Researcher: A surface crowded with arginine and lysine offers a binder both positive charges and long, greasy side-chain stems. How should an antibody divide its effort between pairing with the charges and packing against the carbon? The case here is a mostly helical site on large ribosomal subunit protein uL29.

The target sequence is MSKIKAADLKELSVEQLEAKLLEAEEESFRLRFRSATEAIDNPTQFRTLRRNVARIKTVLGQKK

The starting antibody Fv is VH: QVQLVQSGAEVKKPGASVKVSCKASGFTFTDYFMHWVRQAPGQRLEWMGWIDPDLDLTIYDAKFQGRVTITRDTSASTAYMELSSLRSEDTAVYYCARSDGPDEGLDVWGQGTLVTVSS VL: DIVMTQSPDSLAVSLGERATINCKSSQSLFYPVFGENDLAWYQQKPGQPPKLLIYWASTRASGVPDRFSGSGSGTDFTLTISSLQAEDVAVYYCKQDRSGSTFGGGTKVEIK

Modeller: Every structure and outcome here is a computational prediction, judged at the interface, with nothing measured. H: and L: mark the antibody's heavy and light chains, each numbered sequentially, and target residues have no prefix. Each variant is built on and compared with the reference, the best design so far.

Researcher: What does L:Phe34→Lys do?

Modeller: It ranks lower. In CDR-L1, the phenylalanine packs against Ser28, Leu49, Arg50 and Val53. The lysine variant has no reliable pose, so its contacts are unknown, but trading a ring for a positive charge beside Arg50 plausibly costs packing and adds repulsion.

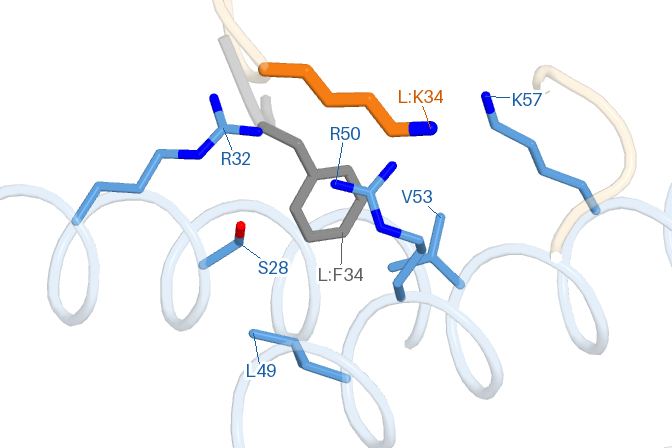
L:Phe34→Lys near Ser28, Leu49, Arg50 and Val53, with the old side chain gray, the new one orange and target residues blue. Only one of the repeated predictions is pictured each time, with dashes for its possible hydrogen bonds; the text counts only contacts that most of the models share.

Researcher: How about H:Asp52→Gln, L:Val33→His and L:Phe34→Gln together?

Modeller: Predicted affinity is far lower. The reference has H:Asp52 in CDR-H2 forming salt bridges with Arg51 and Arg55, L:Val33 against Glu25, and L:Phe34 on its largely hydrophobic patch. The variant cannot be placed with confidence, and the blame cannot be divided among the edits.

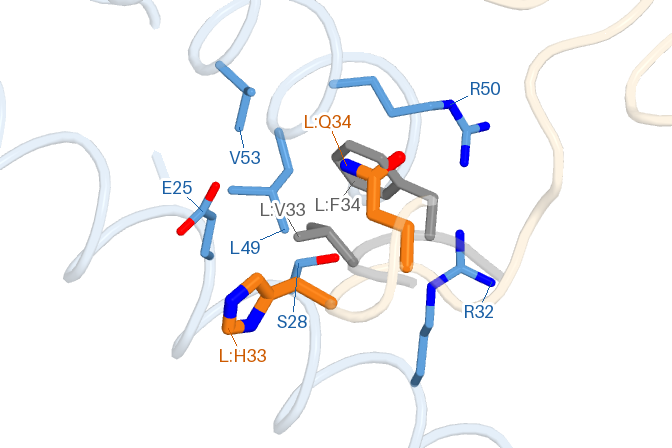
L:Phe34→Gln and L:Val33→His with Glu25, Ser28, Leu49, Arg50 and Val53.

Researcher: And H:Gly101→Ser, in CDR-H3?

Modeller: This ranks higher and becomes the reference. Glycine makes no consistent contact, and serine only grazes Arg50 and Arg51. Elsewhere, the L:Val33 backbone gains a hydrogen bond to Ser28, while H:Asp52 loses its salt bridge to Arg51. Serine may restrict the loop helpfully, but the contacts give no clear explanation.

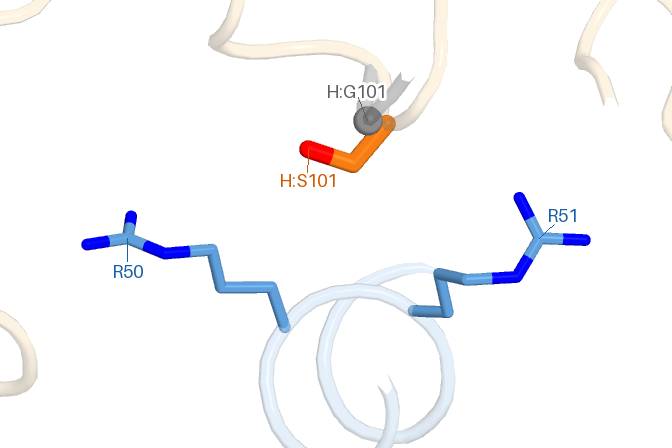
H:Gly101→Ser beside Arg50 and Arg51.

Researcher: What happens with H:Leu55→Ile?

Modeller: It ranks about the same, so leucine stays. Both isomers pack against Lys5, Ala6 and Arg55 from CDR-H2. The backbone hydrogen bond from this position to Lys10 disappears, while H:Asp54 gains a salt bridge to Arg55, and the two may offset each other.

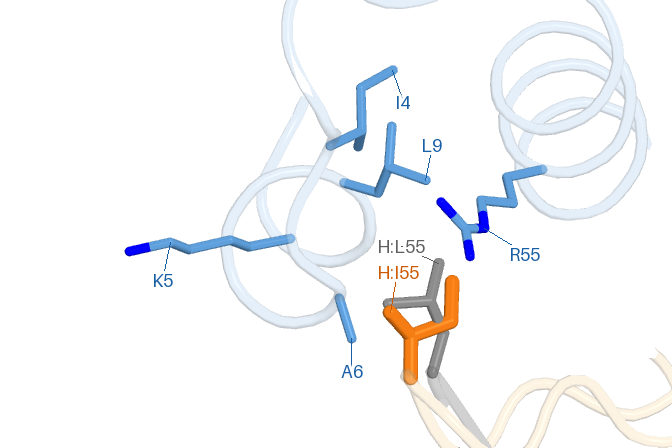
H:Leu55→Ile among Ile4, Lys5, Ala6, Leu9 and Arg55.

Researcher: What about L:Gly35→Phe?

Modeller: Predicted affinity is essentially unchanged, and glycine is kept. The ring turns a marginal contact with Arg32 into real packing. However, L:Tyr31 loses its hydrogen bond to Lys57 and the L:Pro32 backbone loses its bond to Arg32, so the new contact seems to be paid for elsewhere in CDR-L1.

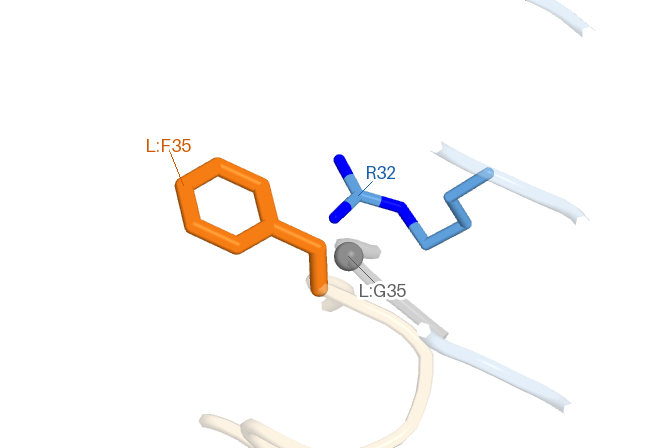
L:Gly35→Phe beside Arg32.

Researcher: Suppose H:Asp31→Pro, H:Ile59→Phe and H:Ser101→Asp are combined.

Modeller: The variant ranks level with the reference, which stands. In CDR-H1, H:Pro31 keeps the backbone hydrogen bond to Arg51 but drops the one to Arg47. H:Phe59 packs on Thr58 and H:Asp101 on Arg50, where their predecessors only brush the target. Gains and losses may cancel, though no edit is isolated.

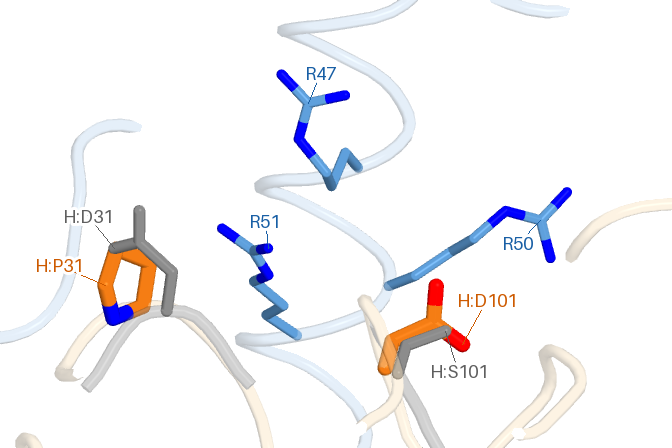
H:Asp31→Pro and H:Ser101→Asp with Arg47, Arg50 and Arg51.

Researcher: How do H:Asp52→Asn, L:Glu36→Lys and L:Trp56→Phe fare as a set?

Modeller: They are expected to reduce affinity sharply. In the reference, H:Asp52 pairs with Arg55, L:Glu36 pairs with Arg50, and L:Trp56 in CDR-L2 packs against that same Arg50. No dependable pose emerges for the variant. Neutralizing one acid, reversing another and shrinking the ring could each contribute.

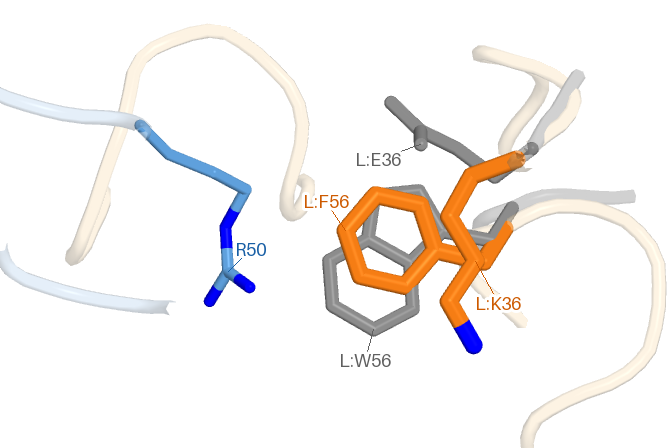
L:Trp56→Phe and L:Glu36→Lys around Arg50.

Researcher: And L:Pro32→Lys?

Modeller: The ranking hardly moves, and proline remains. Either residue hydrogen-bonds to Arg32 through its backbone, which probably explains why such a different side chain is tolerated.

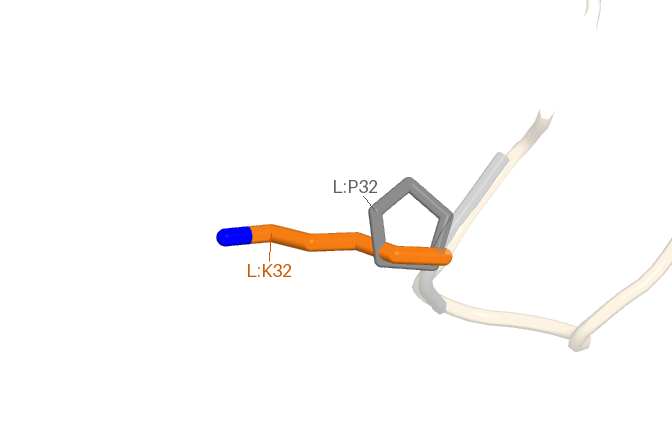
L:Pro32→Lys, with no target residue close enough to be drawn.

Researcher: What comes of L:Phe34→Trp?

Modeller: It underperforms in silico. Tryptophan still packs on Ser28, Leu49 and Arg50 but misses Val53, and the hydrogen bonds from L:Tyr31 to Lys57 and from L:Val33 to Ser28 are lost. H:Ser101 and H:Asp103 gain packing on Arg50, evidently too little to compensate. Taken with the lysine result, this suggests a patch suited to phenylalanine's shape as well as its hydrophobicity.

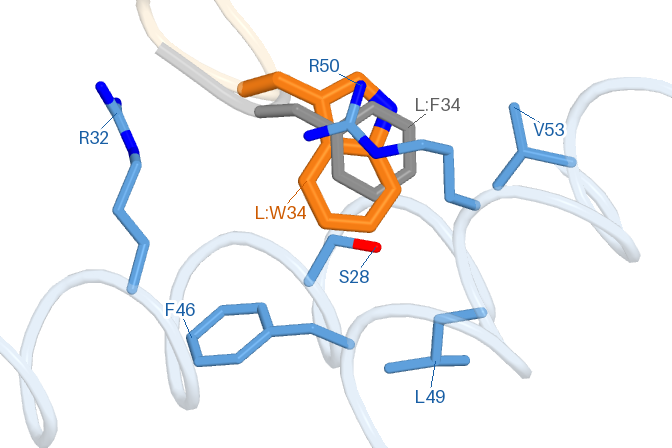
L:Phe34→Trp with Ser28, Phe46, Leu49, Arg50 and Val53.

Researcher: And H:Leu55→Phe?

Modeller: That is expected to enhance affinity, and it becomes the reference. Phenylalanine keeps leucine's packing on Lys5, Ala6 and Arg55 and the backbone bond to Lys10, and also reaches Ile4 and Leu9. Nearby, H:Leu57 gains packing on Lys10. The ring appears to cover hydrophobic surface that neither leucine nor isoleucine reaches.

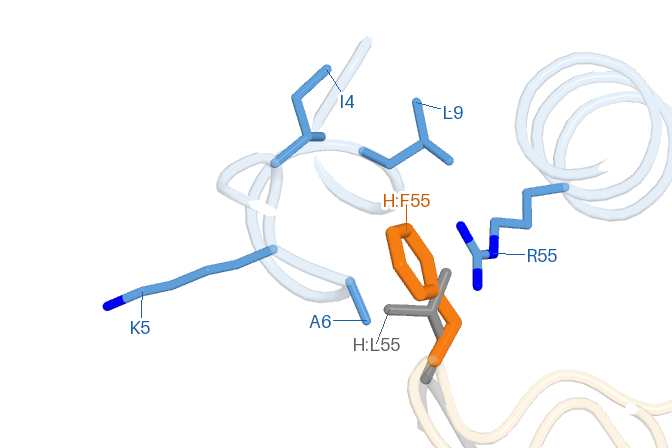
H:Leu55→Phe among Ile4, Lys5, Ala6, Leu9 and Arg55.

Researcher: What about H:Asp52→Pro, H:Asp54→Met and H:Leu57→Asp in one variant?

Modeller: It ranks far worse. In the reference, H:Asp52 forms a salt bridge with Arg55, H:Asp54 only skims that arginine, and H:Leu57 packs against Lys10, Arg55, Thr58 and Val59. The new pose is too uncertain to read. Lost charge pairing, lost packing and a proline distorting CDR-H2 are all possible causes.

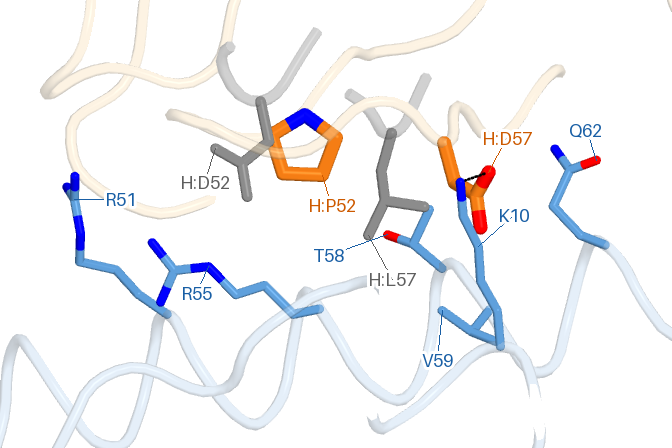
H:Leu57→Asp and H:Asp52→Pro with Lys10, Arg51, Arg55, Thr58 and Val59.

Researcher: Does H:Asp31→Glu change anything?

Modeller: Predicted affinity stays about level, so the edit is not kept. The backbone bonds to Arg47 and Arg51 persist, and the longer acid adds a salt bridge to Arg47. That pair may gain little over leaving both charges in water.

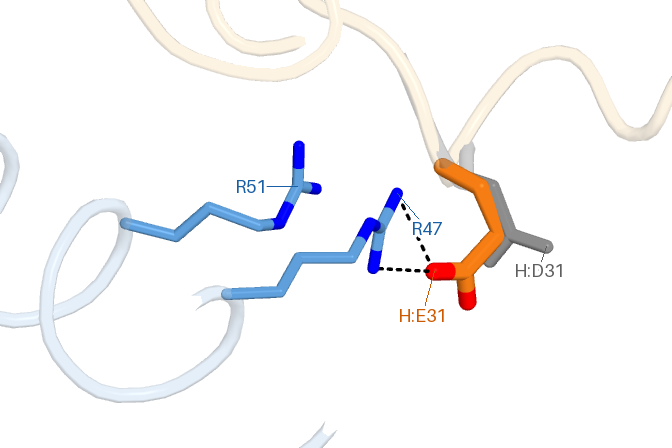
H:Asp31→Glu beside Arg47 and Arg51.

Researcher: And H:Asp31→Asn?

Modeller: It ranks much like the reference, and aspartate stays. The charge is gone, but the same backbone bonds to Arg47 and Arg51 remain. This position seems to work through its main chain.

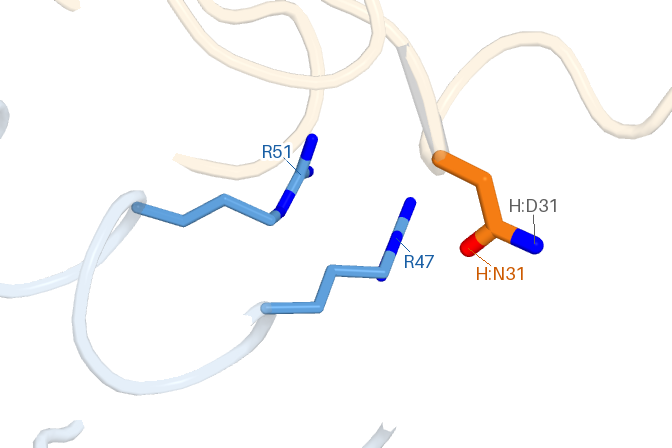
H:Asp31→Asn beside Arg47 and Arg51.

Researcher: How does H:Leu57→Asn do?

Modeller: It underperforms by a wide margin in silico. Asparagine keeps Thr58 but loses leucine's packing on Lys10, Arg55 and Val59, and a new salt bridge from H:Asp54 to Arg55 does not rescue it. The residues are similar in size, so the likely problem is a polar amide where valine and the lysine and arginine stems favor hydrocarbon.

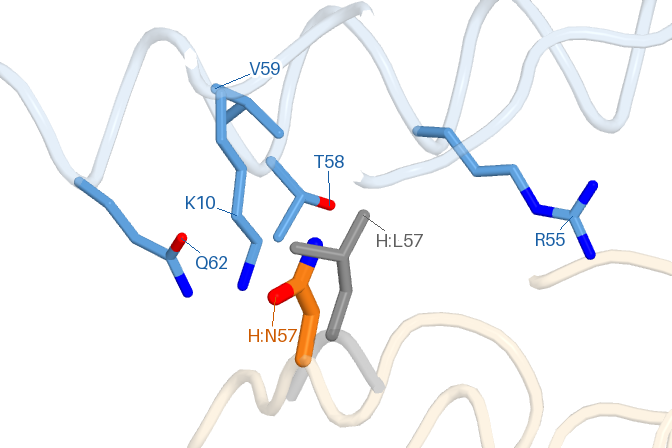
H:Leu57→Asn with Lys10, Arg55, Thr58, Val59 and Gln62.

Researcher: What do H:Tyr32→Gln, H:Asp103→Ser and H:Glu104→Asp give together?

Modeller: The variant outperforms the reference in silico and replaces it. H:Gln32 lightly touches Arg47 and Arg51, where tyrosine only grazes Arg51. In CDR-H3, H:Ser103 gives up the salt bridge to Arg50 and has no stable contact, H:Asp104 just reaches Arg50 where glutamate makes no steady contact, and H:Ser101 now packs against it. These small shifts do not clearly explain the gain, and no single edit can take the credit.

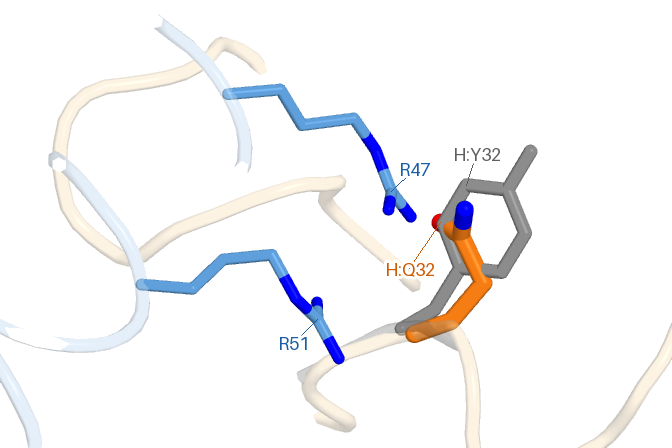
H:Tyr32→Gln near Arg47 and Arg51.

Researcher: Which design is best overall?

Modeller: The one carrying H:Tyr32→Gln, H:Leu55→Phe, H:Gly101→Ser, H:Asp103→Ser and H:Glu104→Asp, with the light chain unchanged. It ranks far higher than the start, and its interface is predicted with confidence.

Its sequence is VH: QVQLVQSGAEVKKPGASVKVSCKASGFTFTDQFMHWVRQAPGQRLEWMGWIDPDFDLTIYDAKFQGRVTITRDTSASTAYMELSSLRSEDTAVYYCARSDSPSDGLDVWGQGTLVTVSS VL: DIVMTQSPDSLAVSLGERATINCKSSQSLFYPVFGENDLAWYQQKPGQPPKLLIYWASTRASGVPDRFSGSGSGTDFTLTISSLQAEDVAVYYCKQDRSGSTFGGGTKVEIK

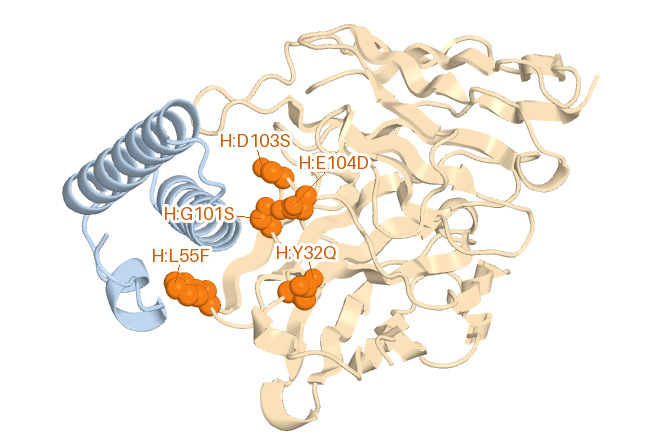
The whole final complex, with the target pale blue, the binder pale orange and side chains that differ from the start as orange spheres.

Researcher: So what does this target want from a binder?

Modeller: The predictions favor well-fitted hydrophobic side chains, despite all the positive charge. That means phenylalanine at H:55 reaching Ile4 and Leu9, leucine at H:57 against Val59 and the neighboring stems, and phenylalanine at L:34 against Leu49 and Val53.

Around them, the best design keeps acids paired with arginines: H:Asp52 with Arg55, H:Asp100 with Arg47, and L:Glu36 with Arg50, where L:Trp56 also packs. None is tested alone, although every variant replacing H:Asp52 ranks far lower. Serine is favored over glycine at H:101, while H:31 and L:32 bond through their backbones and tolerate varied side chains.

The predictions argue against polar replacements at H:57, lysine or the bulkier tryptophan at L:34, and stripping acids from paired sites while also altering the packing. They give no reason to chase extra salt bridges, since adding one can leave the ranking flat and a design can rank higher after losing one.